A nanobody against an anti-sigma factor antagonist

A glutamate on a helix of an anti-sigma factor antagonist stands at the centre of this site, met in the starting model by both charged and aromatic side chains of a nanobody. All structures and binding effects described here are computed rather than measured.

Target sequence: MISHLTQGSLCAHYKGRKMLAEIRQREGIIVIRPTGRMIGAANAELRQQITEELEEHFEAPKVLFNLEAVTRMDSSGLGTLVSAHVTTSRKGGRTALVNAGAHIRNLLVLGRLMTVFETYETEDEAVLAMTAE

Starting nanobody: QVQLQESGGGLVQAGGSLRLSCAASGSTFGIDRMGWYRQAPGKEREFVATIYRDGSAGYADSVKGRFTISRDNAKNTVYLQMNSLKPEDTAVYYCAVVVPLDSRGYYYLRYWGQGTQVTVSS

The two are predicted to dock like this:
């Protein structure tokens, strides 16, 4: 009962240190769900986490950022998304975003990055579109 | 919980070889992949190699052709054979394993070893 709900959110509770992003796989897609503020110095550890995950996927990785839990983002946080896109593209893969709030979309417009990322309304839609291999 | 024990580091002259080992113990059922990272003084930790349960492996460009990763699934141990070593390979080498958090394998957690020093002299 409660344990089933806890499995879906275990990342938030299972260590004495802060979880920066939940990372899971869905239909061969690497789903990355950052939580909280993607700003300033706090973003450096998150970028390291994401970089390490992506380095271990070698052939045309499919990467989906679910931004539903991101409460604030600055240019440093935007840089994290761009860095992941660059890494993924070098390997022949693709990067998509879902649940980007208005503030994140505004940053993408100001940074002239609206065409860099595939965007979808829901994770299900993104997964369907990306599972064509 | 997963505990990692690394061994095999040391001092070697350029052109030499070393073999690193890392044994995983504890809650090791379902290890998705095992790998190696390295960190030189003043630099960020960088990827070296990883190997999946099915034996498929990948390498950083800087080590391709010189390093070989392998694993013994029965012992939950990963190895890094390092040949043709160069001074720029000098670093602390860290073992890393990725394990699913639940039986469905939807969420993954990464564990790190304590590191073993590799020093390559000119």
């Amino acid at each position: 009962m409660i344990s089933h709900l806890t499995q879906g959110s275990l990342c938030a509770h299972y260590k004495g240190r802060k979880m920066l992003a939940e990372i899971r796989q869905r239909e061969g897609i690497i789903v990355i769900r950052p939580t909280g503020r993607m700003i300033g110095a706090a973003n450096a550890e998150l970028r390291q986490q994401i970089t390490e995950e992506l380095e271990e996927h070698f052939e045309a990785p499919k990467v989906l950022f679910n931004l539903e839990a991101v409460t604030r983002m600055d240019s440093s946080g935007l840089g994290t998304l761009v860095s992941a896109h660059v890494t993924t593209s070098r390997k022949g893969g693709r990067t998509a975003l879902v649940n980007a709030g208005a503030h994140i979309r505004n940053l993408l417009v100001l940074g002239r990055l609206m065409t860099v990322f595939e965007t979808y309304e829901t994770e299900d839609e993104a997964v369907l579109a990306m599972t064509a291999e | 919980q997963v505990q990692l024990q690394e061994s095999g580091g040391g001092l070697v002259q350029a052109g030499g070889s070393l073999r690193l080992s890392c044994a995983a113990s504890g809650s090791t059922f379902g290890i998705d992949r095992m790998g190696w990272y390295r960190q030189a003084p003043g630099k960020e930790r960088e990827f070296v190699a990883t190997i999946y349960r099915d034996g498929s492996a990948g390498y950083a460009d800087s080590v391709k052709g010189r390093f070989t990763i392998s694993r013994d699934n029965a012992k939950n141990t990963v190895y890094l054979q390092m040949n043709s070593l160069k001074p720029e390979d000098t670093a602390v080498y860290y073992c890393a394993v990725v394990v699913p958090l639940d039986s469905r394998g939807y969420y993954y957690l990464r564990y790190w070893g304590q590191g073993t020093q590799v020093t390559v002299s000119s």

Numbering is sequential along each chain and follows no antibody scheme. The central glutamate is the target's Glu56, which shares its helix with Glu52, Glu53 and Glu55, just ahead of a loop bearing His57 and Phe58. The binder covers this acidic patch with framework residues and its three variable loops, CDR1 to CDR3. CDR3 also pairs with the target strand running from Glu22 to Gln25. Each step edits the best design so far, called the reference, and is judged against it.

Step 1. The bottom line on R33N+T50R is far poorer predicted binding. In the reference, CDR1's Arg33 forms salt bridges with target Glu53 and Glu56, while CDR2's Thr50 rests against target Glu56 and Phe58. The variant cannot be placed reliably on the target, and this step does not separate the two edits.

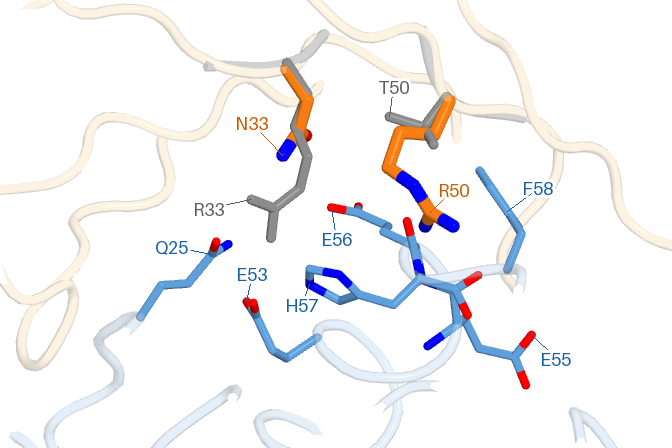
R33N+T50R overlaid on the reference pose near target Glu53, Glu56 and Phe58, with old side chains gray, new ones orange and target residues blue. Each close-up shows one of several predicted models, with close polar atoms joined by dashes; only those that persist from model to model count as bonds in the text.

Step 2. For the L109I+R110V variant, we would expect binding to be much weaker than the reference's. In CDR3, Leu109 lies against target Tyr14, and Arg110 pairs with target Glu53 and Glu56. No dependable complex emerges. Valine cannot form salt bridges, a plausible cost, though isoleucine's different branching may contribute.

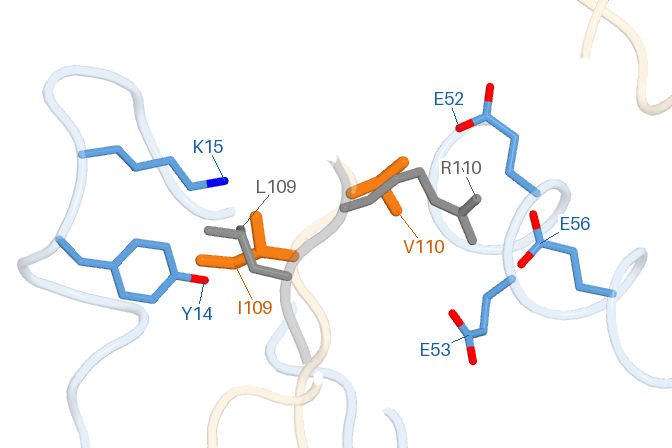
L109I+R110V overlaid on the reference pose, with target Tyr14, Glu53 and Glu56.

Step 3. In this binder, R33F is predicted to reduce binding sharply. Phenylalanine keeps bulk at the position but offers no positive charge to target Glu53 and Glu56, and the binder's placement becomes uncertain. Bulk alone apparently cannot replace arginine beside these carboxylates.

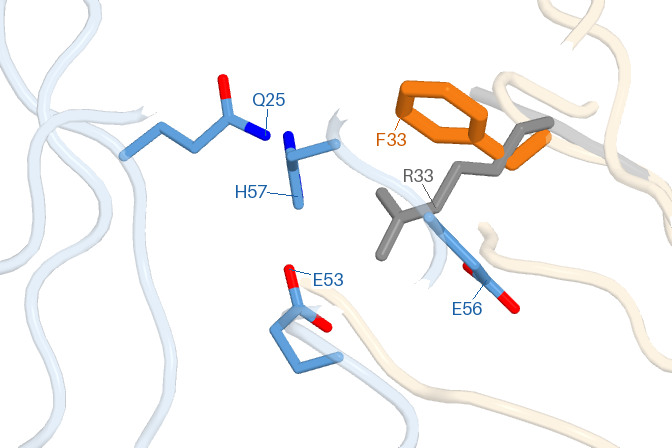
R33F superimposed on the reference pose, with target Glu53, Glu56 and His57.

Step 4. G58K is expected to render the binder far less potent than the reference at binding the target. Gly58 in CDR2 only grazes the target's Phe58, yet the lysine variant has no well-defined binding geometry. Glycine may be valuable here for its small size or its backbone freedom.

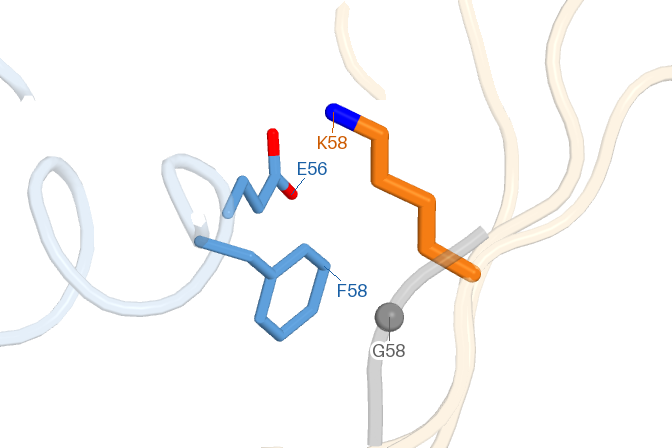
G58K beside target Glu56 and Phe58.

Step 5. Owing to G58Y+R104G, the modelled complex weakens greatly. A large ring replaces binder Gly58 near target Phe58, while CDR3 loses Arg104, which has no lasting contact with the target. The new contacts cannot be established. Crowding would fit step 4, but a more flexible CDR3 could also be responsible.

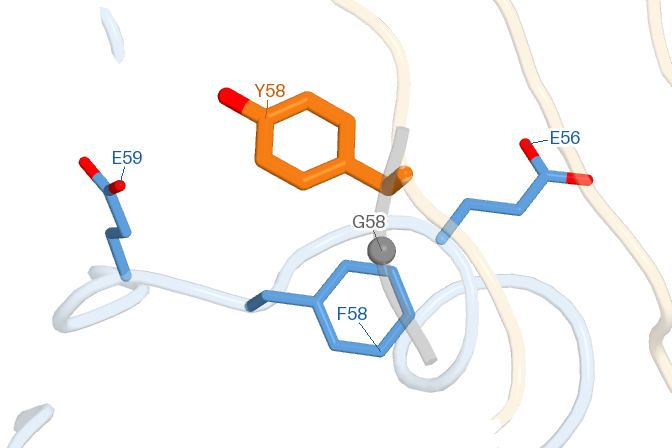
G58Y beside target Glu56, Phe58 and Glu59.

Step 6. The verdict on R33A is much poorer predicted binding. Alanine removes the salt bridges to target Glu53 and Glu56, along with most of the side chain that leans on the latter, and no convincing complex results. Since small and large neutral replacements both fare badly, arginine's charge and reach probably matter.

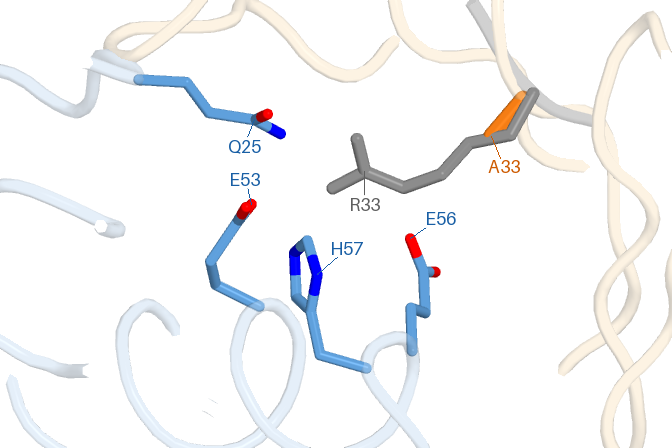
R33A overlaid on the reference pose, with target Glu53, Glu56 and His57.

Step 7. For Y52G+G58Y, we would expect far weaker binding than the reference's. The binder gives up Tyr52, which hydrogen-bonds to the backbone of target Glu56, and gains a tyrosine near target Phe58. Its orientation on the target is unresolved. The new ring does not appear to stand in for the old, although either edit could cause the loss.

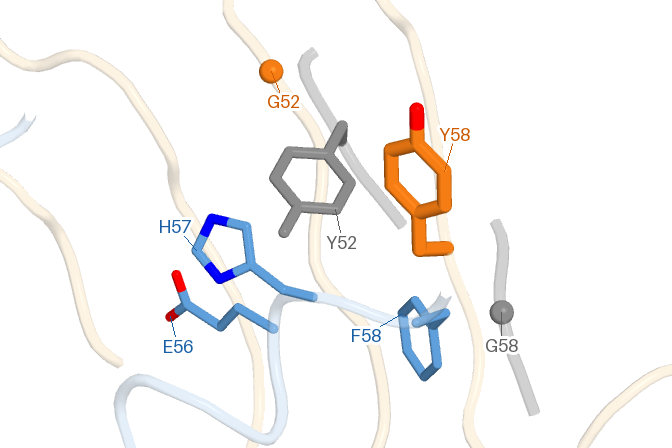
Y52G+G58Y beside target Glu56, His57 and Phe58.

Step 8. In this binder, A57T+G58K greatly reduces computed binding. Binder Ala57 and Gly58 both skim target Phe58, and enlarging them leaves no trustworthy model of the complex. The lysine alone is already costly in step 4, and threonine brings no evident rescue.

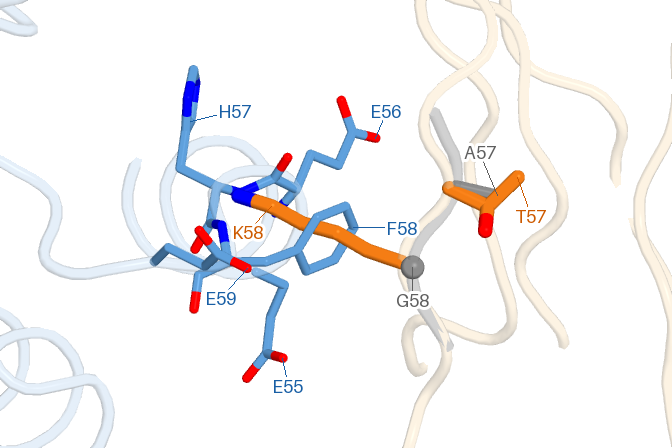
A57T+G58K superimposed on the reference pose, with target Glu55 through Glu59.

Step 9. T50R is predicted to leave the binder much less potent than the reference. Binder Thr50 sits against target Glu56 and Phe58, whereas the arginine variant finds no clear seat. Positive charge might seem suited to an acidic helix, but this position probably lacks room for so long a side chain.

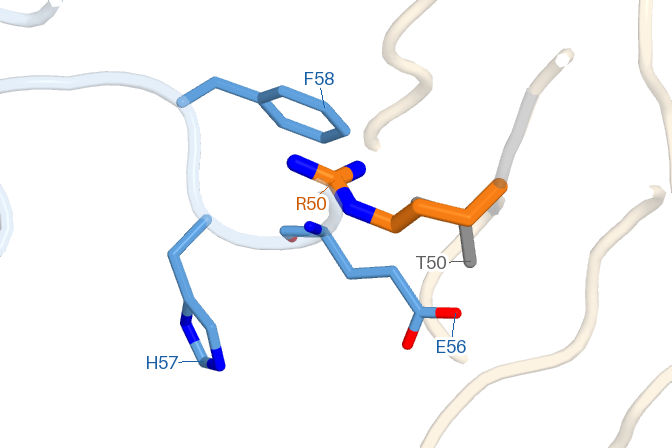
T50R overlaid on the reference pose, with target Glu56, His57 and Phe58.

Step 10. Owing to L101V+R110A, the predicted complex weakens severely. Valine shortens binder Leu101, which touches target Tyr14, and alanine removes the charge that binder Arg110 presents to target Glu53 and Glu56. No reliable arrangement remains. Lost charge is a suspect shared with step 2, though neither step isolates it.

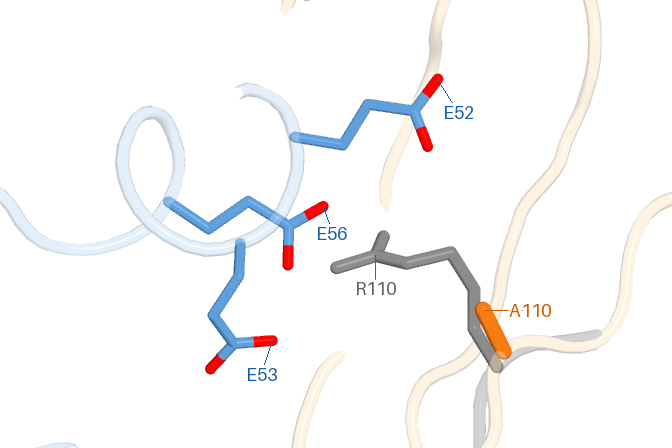
R110A overlaid on the reference pose, with target Glu52, Glu53 and Glu56.

Step 11. The bottom line on L101F+Y108M is improved predicted binding. In CDR3, Met108 keeps the tyrosine's backbone hydrogen bond to target Ile23 and adds packing against target Gln25. Phe101 loses the leucine's contact with target Tyr14 without finding a steady partner, and the binder repositions. Flexible methionine may fit better along the strand, but the gain belongs to the pair. Both edits are carried forward as the new reference.

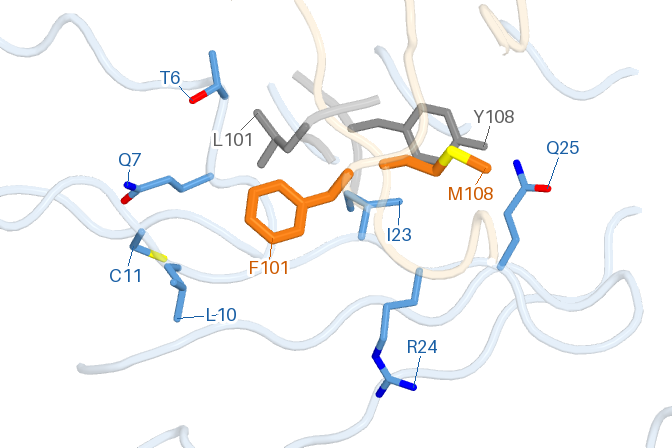
L101F+Y108M with target Leu10, Cys11, Ile23 and Gln25.

Step 12. For the Y52M variant, we would expect weaker binding than the reference's. Binder Tyr52 now hydrogen-bonds to target His57 as well as to the backbone of target Glu56. Methionine merely brushes these residues, and the binder moves. The loss plausibly reflects the missing hydroxyl and the rigid ring that positions it.

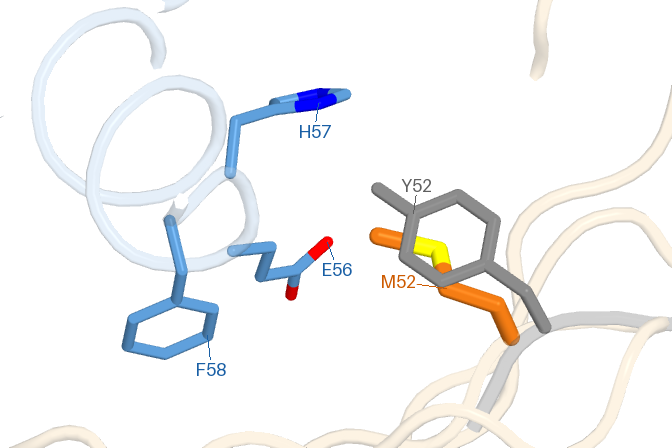
Y52M beside target Glu56, His57 and Phe58.

Step 13. In this binder, Y59R does not appreciably alter predicted binding. Tyrosine and arginine alike make only glancing contact with target Phe58, suggesting that this CDR2 position is peripheral. A change in pose brings binder Tyr52 against target Phe58 without net benefit, and the edit is not kept.

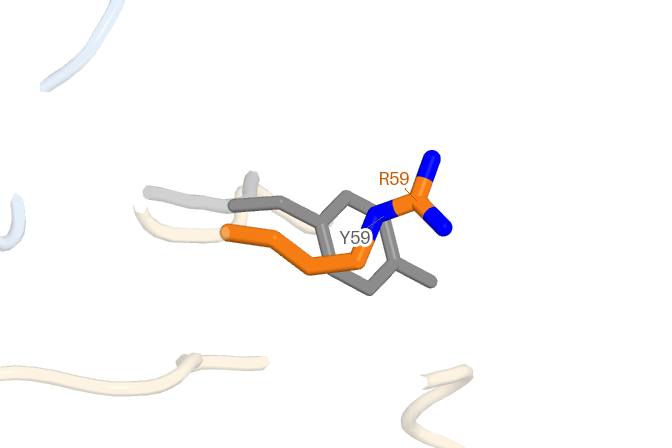
Y59R, with no target residue near enough to be drawn.

Step 14. Y107V is expected to render the binder more potent than the reference at binding the target. In CDR3, valine lies against target Glu22 and Arg24 just as tyrosine does, so the contacts do not explain the gain. One possibility is that valine, which favors extended backbones, steadies the segment paired with the target strand. The edit joins the reference.

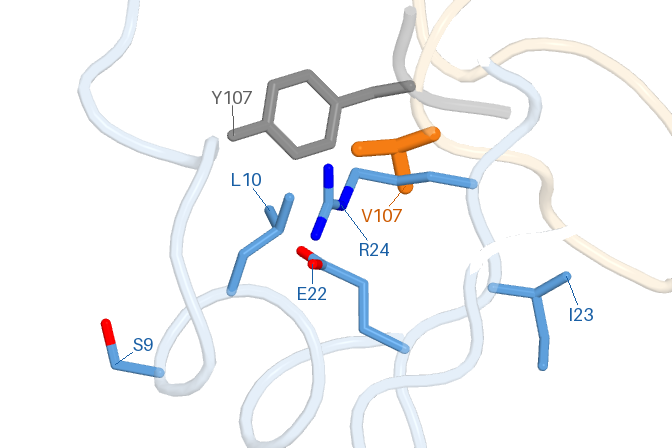
Y107V beside target Glu22, Ile23 and Arg24.

Step 15. Owing to G58K, now made in the updated reference, the modelled complex weakens greatly. Where glycine only grazes target Phe58, lysine presses against it and hydrogen-bonds to the backbone of target Glu55. However, its charge comes close to that of target Lys91, the pose changes, and binder Thr50 loses contact with target Phe58. Displacement and repulsion seem to outweigh the added contacts.

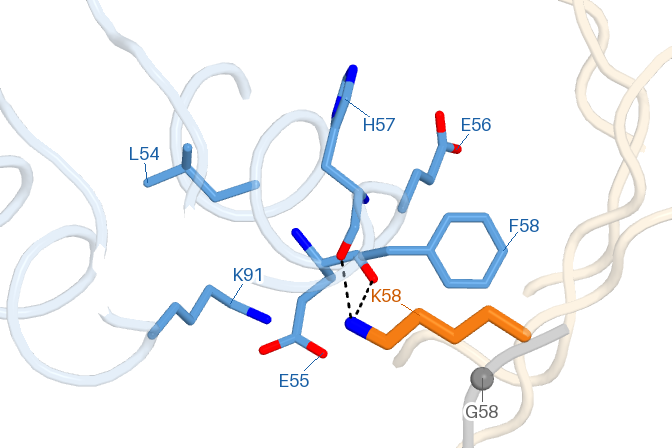
G58K with target Glu55, Phe58 and Lys91.

Step 16. The verdict on Y52V is poorer predicted binding. Valine makes no persistent contact, forfeiting tyrosine's hydrogen bonds to target Glu56 and His57. As the binder resettles, its framework Phe47 also leaves target Glu56 and Phe58. As in step 12, a nonpolar side chain appears unable to do tyrosine's job.

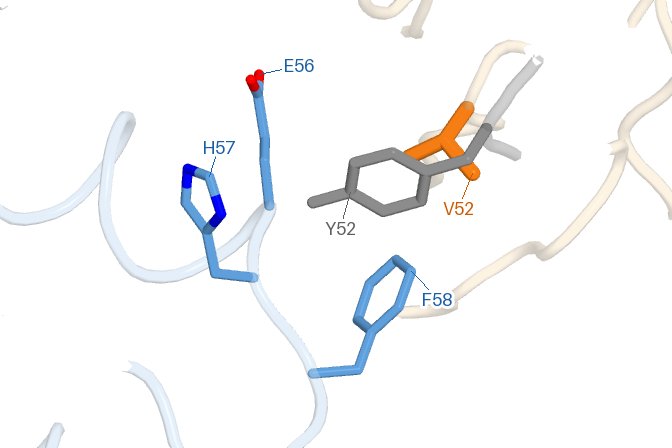
Y52V beside target Glu56, His57 and Phe58.

Step 17. For R110K, we would expect binding on par with the reference's. Lysine keeps the salt bridge to target Glu56 but not the one to target Glu53. In the adjusted pose, binder Tyr52 gains packing against target Phe58, while binder Trp112 parts from target Glu52. Read with steps 2 and 10, this suggests that positive charge matters more here than arginine's shape. The reference retains Arg110.

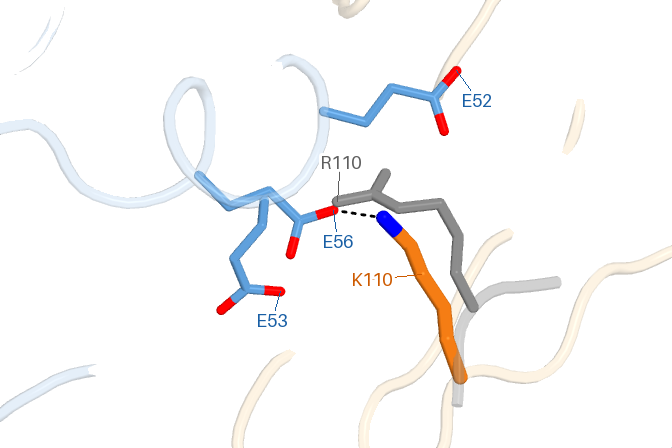
R110K beside target Glu52, Glu53 and Glu56.

Step 18. In this binder, R33K+G58W is predicted to reduce binding drastically. Lysine preserves the charge that binder Arg33 offers target Glu53 and Glu56, while tryptophan adds great bulk near target Phe58. The variant cannot be positioned with confidence. Earlier replacements of binder Gly58 make the tryptophan suspect, so whether lysine alone would serve remains open.

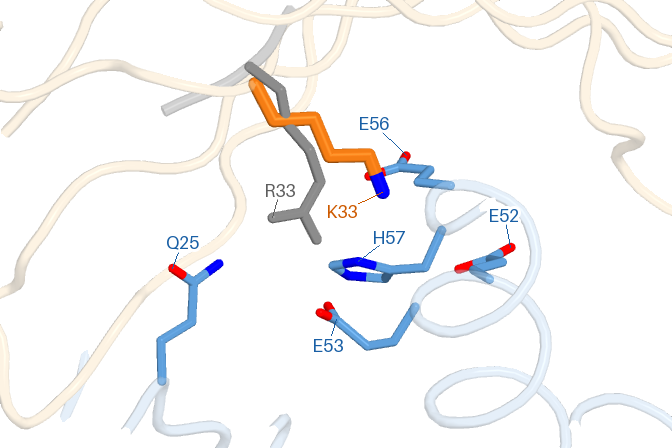
R33K overlaid on the reference pose, with target Glu52, Glu53 and Glu56.

The best design overall carries L101F+Y107V+Y108M, from steps 11 and 14. It is predicted to bind far better than the starting nanobody, and its interface is modelled with confidence.

Final nanobody: QVQLQESGGGLVQAGGSLRLSCAASGSTFGIDRMGWYRQAPGKEREFVATIYRDGSAGYADSVKGRFTISRDNAKNTVYLQMNSLKPEDTAVYYCAVVVPFDSRGYVMLRYWGQGTQVTVSS

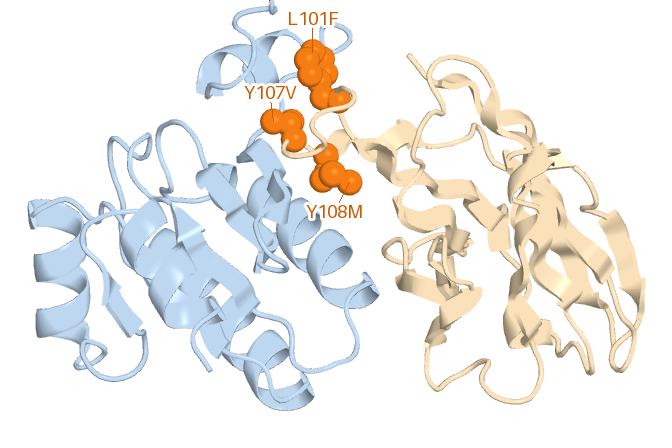
The whole final complex, with the target pale blue, the binder pale orange and the side chains of L101F+Y107V+Y108M as orange spheres.

The predictions favor a binder that meets the acidic helix with well-placed positive charge: arginine at binder position 33 and arginine or lysine at 110, both reaching target Glu56. They also favor tyrosine at binder position 52, hydrogen-bonding to target His57 and the Glu56 backbone. The binder's framework residues Tyr37, Arg45, Phe47 and Trp112 complete this face in the model, although no step tests them.

Along the target strand, the favored CDR3 keeps backbone hydrogen bonds from its positions 106 and 108 to target Gln25 and Ile23, with compact valine between them. Binder Met108 and Phe101 are supported only as a pair. The changes to avoid, on these predictions, are neutral replacements for binder Arg33 and probably Arg110, nonpolar replacements for its Tyr52, and long or bulky side chains at its positions 50 and 58, where threonine and glycine appear to leave the room that the target's Phe58 needs.